Designing a minibinder against a trypsin domain protein

The target was a trypsin domain protein from Pseudomonadota, possibly one domain of a longer chain: MGAGFLIGDGRQVATAGHVLSGTEAVRVKLASGEWRPARVAGVDPSLDVALLRIEGEPDRPVTPAPAMPRQGQAIAAVGAPNGWGFSLSAGIVSRYGEASGMFQTQPMMQIDAPVTGGNSGGPVFNARGEAVGMVSFGKGAFNQAVPIGRVLEAAGEIERRAAIISPCQARANGEACG

The starting binder had 67 residues: SLSPEERFAAQQRFLRRLFREHREARREAAEAAAKGEKPKRPVILSVSLSELDGDEAPPPVVEIVPQ

Computed backbone of the complex, before any changes:
């Protein structure tokens, strides 16, 4: 169990790959409290990014920040409600740096906001309410977030691969897709 | 009942208030530390749904439940 957020056209959900525990069937609870069935569209393990597709009416996606926050700028990591409301952990961007190599191999936004497993896959916002990243659970004293631009790139790659596979699956034995 | 635009504005009001309160808490903690004192309130904020003002909305986060 973990957190996520809507991106793109409001039918795509970004979350952390490790939240899914290898399952393909997922339920999503929207901020409204409404439950939606969802499917795993794919995972980018190098970034710990997963993309889900929800059924039903689209909901409003987050607004991605046009630029990454500088070191020292205020951010807030938001986790899913658990009957008590939303968990919020506020802090600053500590630095941008290489991943630990434990779960990610790409540069990460390191934050000083304390996060728990309930924040994993959840959004990180700047003071204007724009998404700057996705929480990816880190080890030790450093909390990490995948920069929002990298999340969106991974989601686009997942969607592009799904579209290519779907048209070609109707043609067996090396027939040209066309 | 809120339009998507109205809900976004309500979410923004909540986030602005929360960032303001966080900034104030950090300042208070720094002042207390300079005097060798404990801060009056925690820097980390946790907000329940009952703490939203009437013109605010919860932030746009979803809960993920693997089956």
């Amino acid at each position: 169990m973990g957190a996520g957020f809507l991106i793109g056209d409001g039918r795509q959900v970004a979350t952390a790959g490790h939240v899914l525990s290898g399952t393909e069937a997922v339920r999503v609870k929207l901020a409204s409290g409404e439950w939606r069935p969802a499917r795993v569209a794919g995972v980018d393990p190098s970034l710990d990014v997963a993309l889900l597709r929800i059924e039903g009416e689209p909901d409003r996606p987050v607004t991605p920040a046009p630029a990454m926050p500088r070191q020292g700028q205020a951010i807030a990591a938001v986790g899913a409600p658990n009957g008590w409301g939303f968990s919020l952990s506020a802090g600053i961007v500590s630095r941008y740096g290489e991943a630990s190599g434990m779960f990610q191999t790409q540069p990460m936004m390191q934050i000083d906001a304390p996060v728990t497993g309930g924040n994993s896959g959840g959004p990180v916002f700047n003071a204007r309410g724009e998404a700057v990243g996705m929480v990816s659970f880190g080890k030790g004293a450093f909390n990490q977030a995948v920069p929002i631009g990298r999340v969106l790139e991974a989601a686009g790659e997942i969607e592009r691969r799904a579209a290519i596979i779907s048209p070609c699956q109707a043609r067996a034995n090396g027939e040209a897709c066309g | 009942s809120l339009s998507p635009e109205e809900r976004f504005a309500a979410q923004q009001r909540f986030l602005r208030r929360l960032f303001r309160e966080h900034r104030e808490a950090r300042r208070e903690a720094a002042e207390a530390a300079a005097k060798g004192e404990k801060p009056k309130r925690p820097v980390i904020l946790s907000v329940s749904l009952s703490e939203l003002d009437g013109d605010e909305a919860p932030p746009p986060v979803v809960e993920i439940v693997p089956q």

All the structures and outcomes here came from computer predictions of binding, and none was measured.

Round 1. We began with L18F, S46E and V47G. Helical Leu18 rested on the target's Leu88, while in the loop Ser46 grazed the target and Val47 made a backbone hydrogen bond to its Phe86. The result was superior by the score and became the working design. Phe18 spread across the target's Ala76, Leu88, Ser89 and Ala90, Glu46 touched only lightly, and Gly47 bonded to Leu88 instead. Fuller coverage by the ring plausibly helped, though the three changes shared the credit.

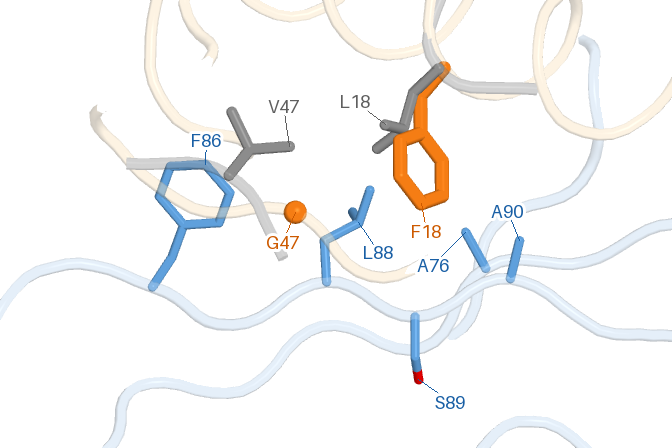
L18F and V47G near the target's Ala76, Phe86 and Leu88 to Ala90, with old side chains gray, new ones orange and target residues blue. Throughout, dashed lines are the polar contacts of just the one model drawn; the text goes by what most predictions agree on, which may be fewer bonds.

Round 2. Next came F19Y, R26I and P60L. Phe19 sat among the target's Ala74 to Ala76, Asn126 and Ala127, Arg26 brushed its Ile92, and Pro60 lay against its Phe125. The set was predicted to be severely damaging. Tyr19 added a hydrogen bond and Ile26 reached the target's Ala90, but Leu60 left Phe125, a loss that may have outweighed both.

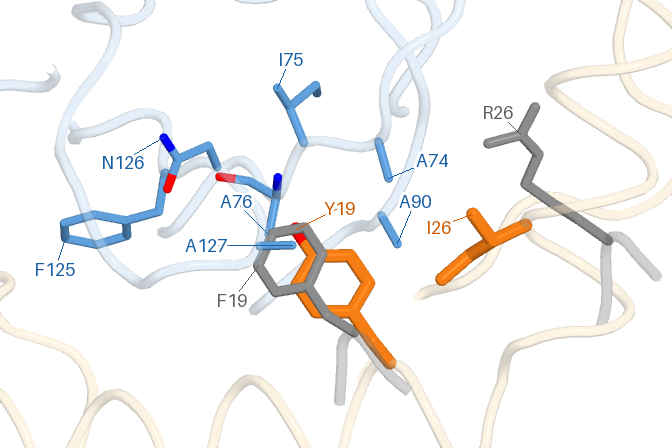
F19Y and R26I with the target's Ala74 to Ala76, Ala90 and Phe125 to Ala127.

Round 3. R7F replaced an arginine salt-bridged to the target's Asp59, and P60S replaced the proline against its Phe125. This was computed to be unfavorable. Phe7 met the target's Arg60 but could form no salt bridge, and Ser60 only skimmed the surface, so either change could have been responsible.

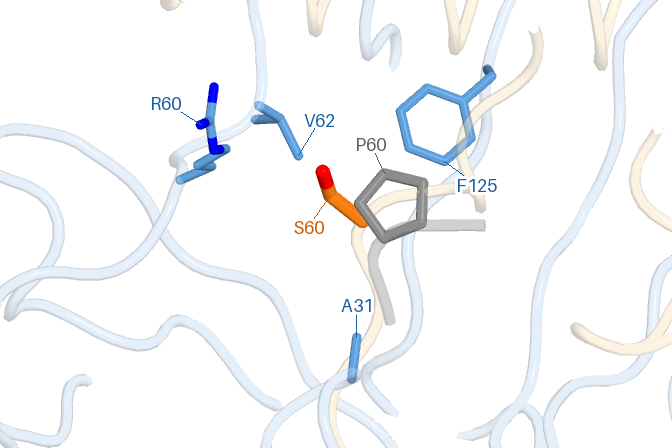
P60S with the target's Ala31, Arg60, Val62 and Phe125.

Round 4. We tried E5D and P59L. Glu5 paired with the target's Arg60, and Pro59 nestled against its Val78 and Phe86. The variant proved far inferior by the score. The model could not place it reliably, leaving no contacts to interpret, although removing a proline might have loosened the loop.

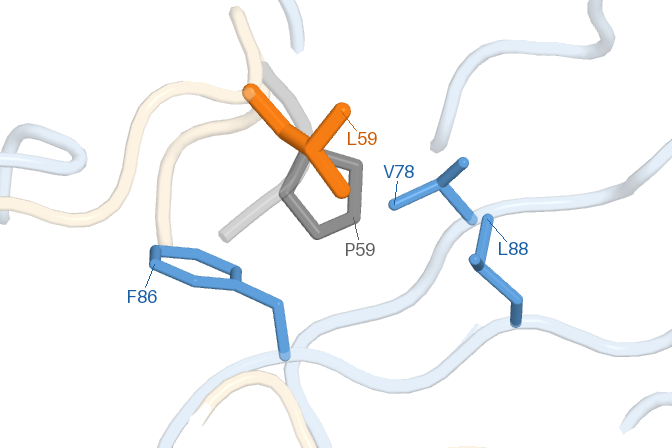
P59L with the target's Val78, Phe86 and Leu88.

Round 5. F18W, H22L and L49W altered residues touching, respectively, the target's patch around Leu88, its Ala90, and its Gly85 and Phe86. Together they were predicted to be damaging. Leu22 gained neighbors and Trp49 hydrogen-bonded to the target's Trp84 and Gly85, but Trp18 kept only Leu88 of its old partners. The added bulk may have unsettled the fit, since Pro58 and Pro59 also lost contacts.

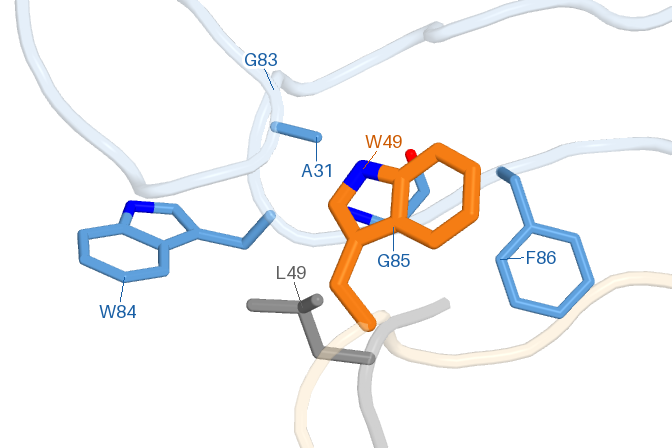
L49W with the target's Ala31 and Gly83 to Phe86, the old binder overlaid on the new pose.

Round 6. E5Y and F18L replaced the glutamate paired with the target's Arg60 and the ring spanning its Ala76 and Leu88 to Ala90. The computed effect was unfavorable. Tyr5 found no stable partner and Leu18 reached only Leu88, suggesting a cost from the lost charge pair, the reduced coverage, or both.

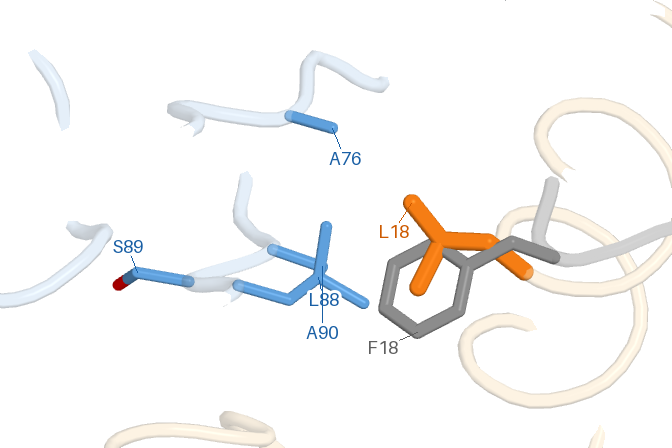
F18L with the target's Ala76 and Leu88 to Ala90.

Round 7. P4N changed a proline that grazed the target's Asp59 and Arg60, while F18K changed the ring over its Leu88 patch. By the score, this was inferior. Asn4 made a backbone hydrogen bond to Arg60, but Lys18 held no lasting contact, probably because a charged chain suited that largely nonpolar surface poorly.

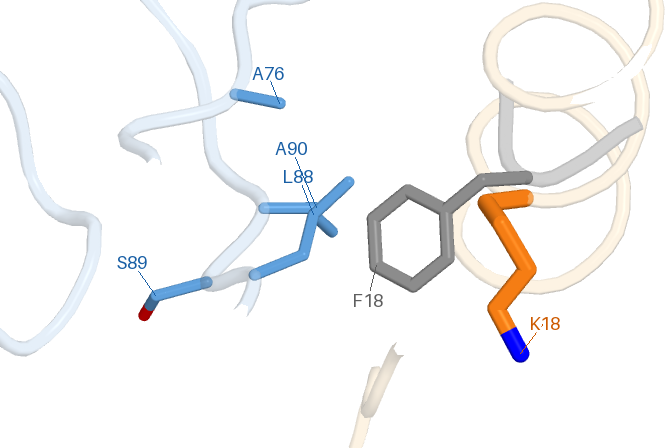
F18K with the target's Ala76 and Leu88 to Ala90.

Round 8. We then made H22A and I44N. His22 leaned on the target's Ala90, and Ile44 on its Pro114. The pair was predicted to be advantageous and joined the working design. Ala22 nearly let go, whereas Asn44 kept Pro114 and hydrogen-bonded to the target's Asp112 and Ala90 backbone. The amide likely anchored the loop, perhaps with room provided by the smaller alanine.

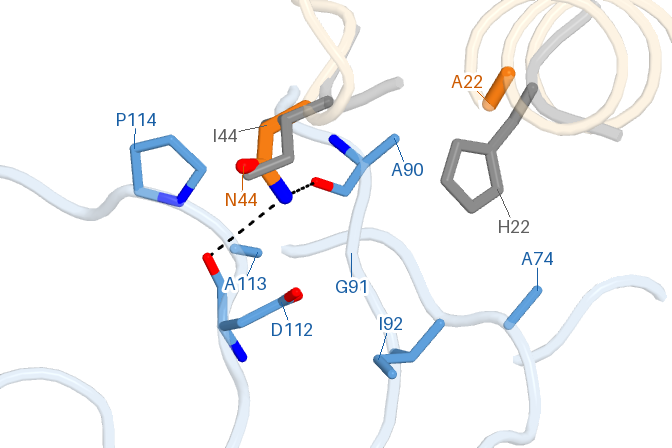
I44N and H22A with the target's Ala90 to Ile92 and Asp112 to Pro114.

Round 9. F18L and E46S restored two starting residues, where Phe18 covered the target's Leu88 patch and Glu46 lay against its Ser89. The outcome was computed to be strongly unfavorable. Leu18 again touched only Leu88, Ser46 made glancing contacts, and Asn44 lost its bond to the target's Ala90. Helix and loop may have supported each other here.

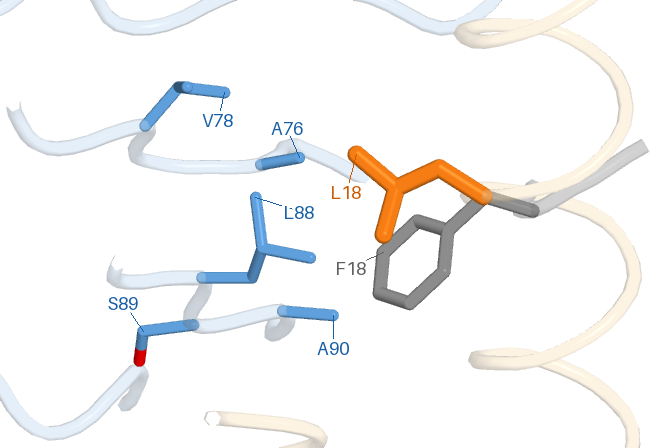
F18L with the target's Ala76, Val78 and Leu88 to Ala90.

Round 10. F18W enlarged the same ring, and E63S shortened a strand residue that touched the target's Met1 and Ala80 and paired with its Lys29 backbone. The working design stayed superior by the score. Ser63 kept the pairing and hydrogen-bonded to Ala80, but Trp18 shifted toward the target's Phe86, as in round 5, suggesting it was too large for phenylalanine's place.

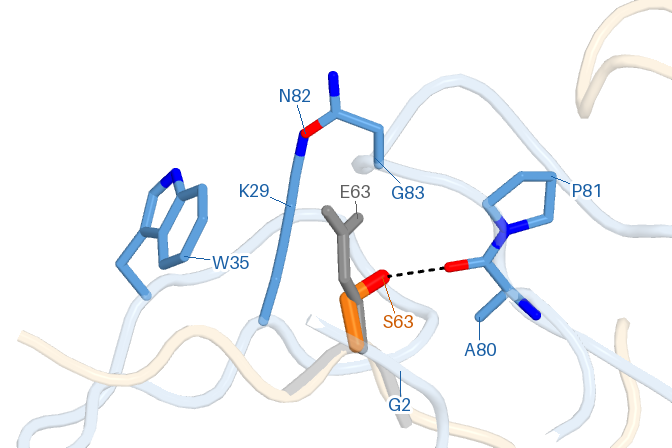
E63S with the target's Lys29, Trp35 and Ala80 to Gly83.

Round 11. This round combined F8R, N44T and G47P. Phe8 lay against the target's Arg60, Asn44 bonded to its Ala90 and Asp112, and Gly47 to its Leu88. The combination was predicted to be damaging. Arg8 put like charges together, Thr44 lost both hydrogen bonds, and Pro47 paired with the target's Phe86 instead. Any of these could have hurt.

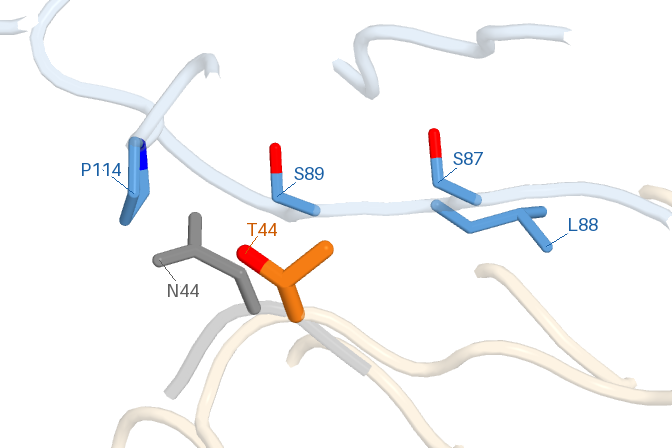
N44T with the target's Ser87 to Ser89 and Pro114, the old binder overlaid on the new pose.

Round 12. G47D and L49F changed the glycine bonded to the target's Leu88 and the leucine on its Gly85 and Phe86. These were computed to be unfavorable. Asp47 had no persistent contact, Phe49 only brushed the surface, and Asn44 and Leu45 lost their bonds to the target's Ala90. The loop may have needed glycine's flexibility to lie flat.

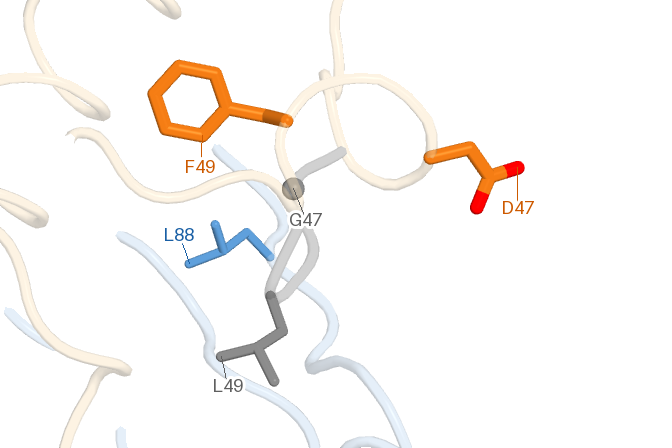
L49F and G47D with the target's Leu88, the old binder overlaid on the new pose.

Round 13. We tested N44S, P60I and V61Y. Asn44 held the target's Ala90 and Asp112, Pro60 met its Phe125, and Val61 its Val78, Gly79 and Pro123. The score rated the variant far inferior. Tyr61 touched more residues, but Ser44 lost the hydrogen bonds and Ile60 left Phe125, probably weakening two anchors at once.

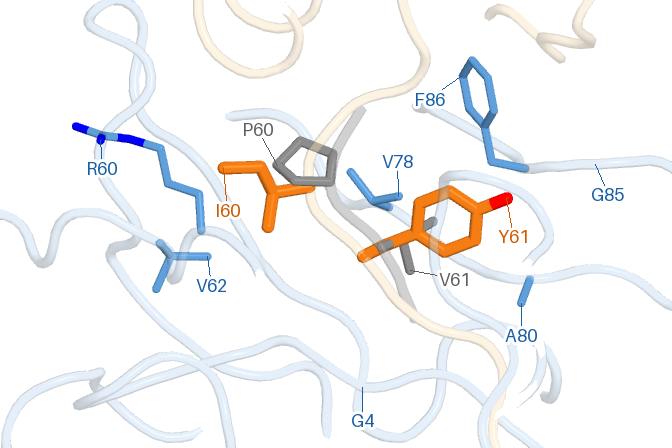
V61Y and P60I with the target's Arg60, Val62, Val78, Ala80 and Phe86.

Round 14. Three conservative changes followed: L45V, L52I and E63D. Leu45 paired with the target's Ala90 backbone, Leu52 touched its Phe86, and Glu63 met its Met1, Lys29 and Ala80. Their predicted effect was damaging. Ile52 kept its partner and Asp63 all but Met1, while Val45 lost the backbone bond, perhaps because branching near the backbone hindered the loop.

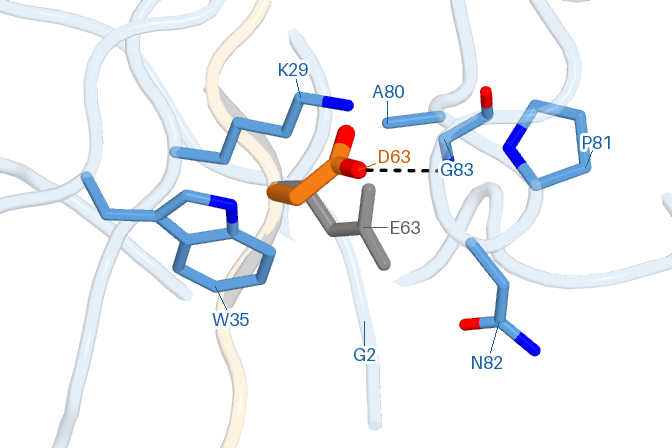
E63D with the target's Lys29, Trp35 and Ala80 to Gly83.

Round 15. E5Q and F19V replaced the glutamate salt-bridged to the target's Arg60 and the ring among its Ala74 to Ala76, Asn126 and Ala127. This was computed to be highly unfavorable. Gln5 disengaged, and Val19 no longer reached Ile75 or Ala76, likely leaving the pocket underfilled.

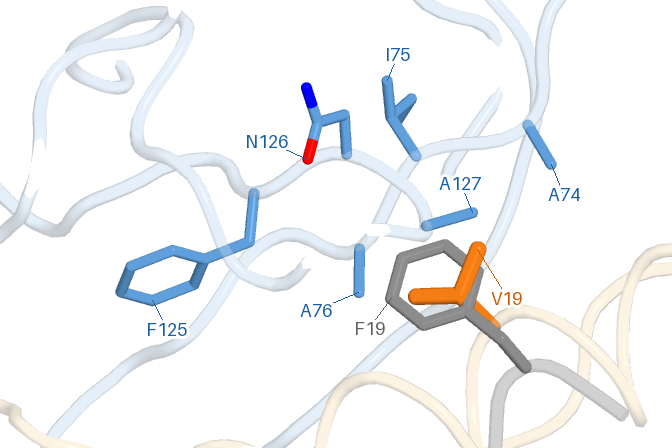
F19V with the target's Ala74 to Ala76 and Phe125 to Ala127.

Round 16. We made R23E, L49A and E51S. Arg23 and Glu51 had no stable target partners, while Leu49 touched the target's Gly85 and Phe86. The trio was computed to be favorable and entered the working design. Glu23 and Ser51 stayed free and Ala49 just grazed Phe86. Elsewhere, Glu46 reached the target's Pro114 and Pro60 its Val62, but the contacts offered no clear explanation.

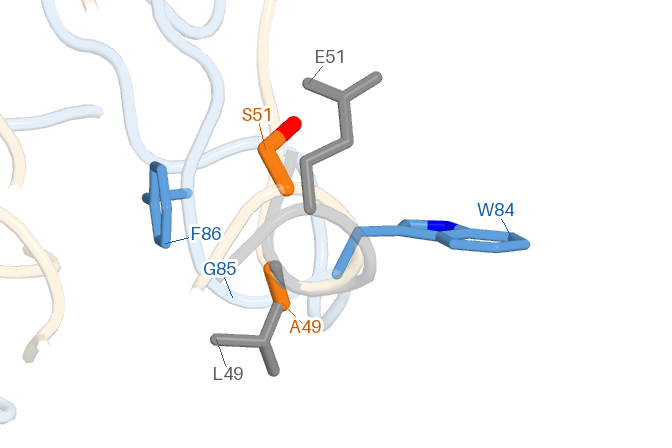
L49A and E51S with the target's Trp84 to Phe86.

Round 17. P60M, I64E and Q67L altered the tail. Pro60 touched the target's Val62 and Phe125, Ile64 paired with its Gly2 and nestled among Thr15, Val19 and Leu52, and Gln67 paired with its Ala25. The prediction was of heavy damage. Met60 moved into the site the binder's Val62 had occupied, Glu64 turned to the target's Leu20 and Ser21, and Leu67 lost its backbone bond. The strand apparently slipped, perhaps to avoid burying a charge.

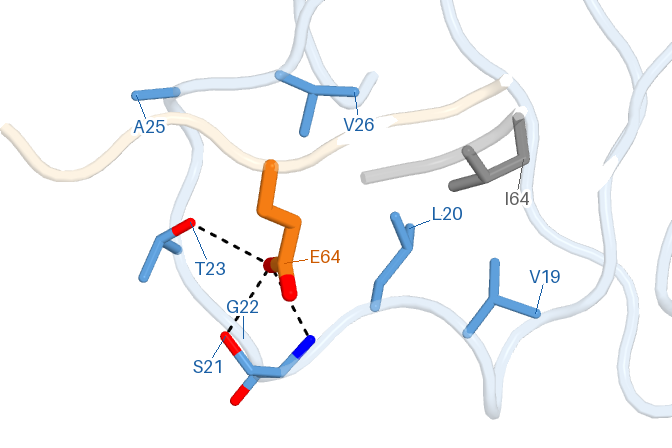
I64E with the target's Val19 to Thr23, Ala25 and Val26, the old binder overlaid on the new pose.

Round 18. P4G, F18L and E63P changed the proline grazing the target's Asp59, the ring on its Leu88 patch, and the glutamate paired with its Lys29. The variant came out far inferior by the score. Gly4 made no lasting contact and Leu18 again reached only Leu88. Pro63 retained backbone pairing, but proline cannot donate a backbone hydrogen bond and may have strained the strand.

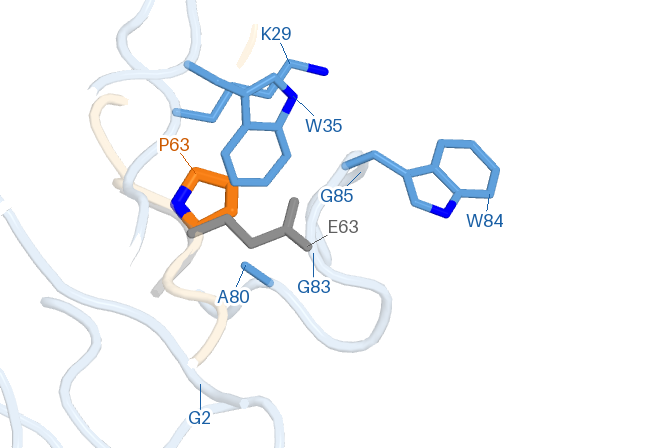
E63P with the target's Lys29, Trp35, Ala80 and Gly83 to Gly85.

The best design came from round 16 and carried L18F, H22A, R23E, I44N, S46E, V47G, L49A and E51S. It was far superior to the start by the score, with a confidently predicted interface: SLSPEERFAAQQRFLRRFFREAEEARREAAEAAAKGEKPKRPVNLEGSASSLDGDEAPPPVVEIVPQ

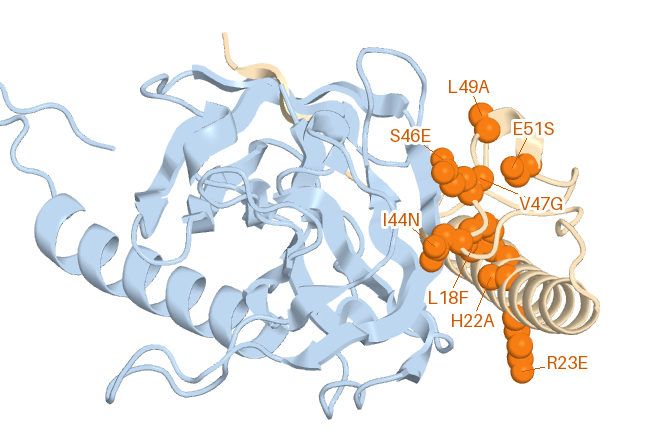
The final complex, with the target pale blue, the binder pale orange and side chains differing from the start as orange spheres.

Since changes always came in groups, the lessons for single positions remained inferences. On the binder's helix, the predictions favored Phe18 over the target's Leu88 patch, Phe19 in the neighboring pocket, and Arg7 and Glu5 opposite the target's Asp59 and Arg60. In the loop, they favored an amide at 44 to reach the target's Asp112 and Ala90, Leu45 and a flexible Gly47 for backbone pairing, and Pro59 and Pro60 against nonpolar surface. The terminal strand paired with the target's backbone and buried the binder's hydrophobic Val62 and Ile64.

The predictions disfavored smaller, larger or charged residues at 18, a small one at 19, a positive charge at 8, bulky aromatics at 49, replacement of Pro59 or Pro60, and proline at 63 or a charge at 64. Extra contacts often accompanied poorer predicted binding when existing anchors were lost.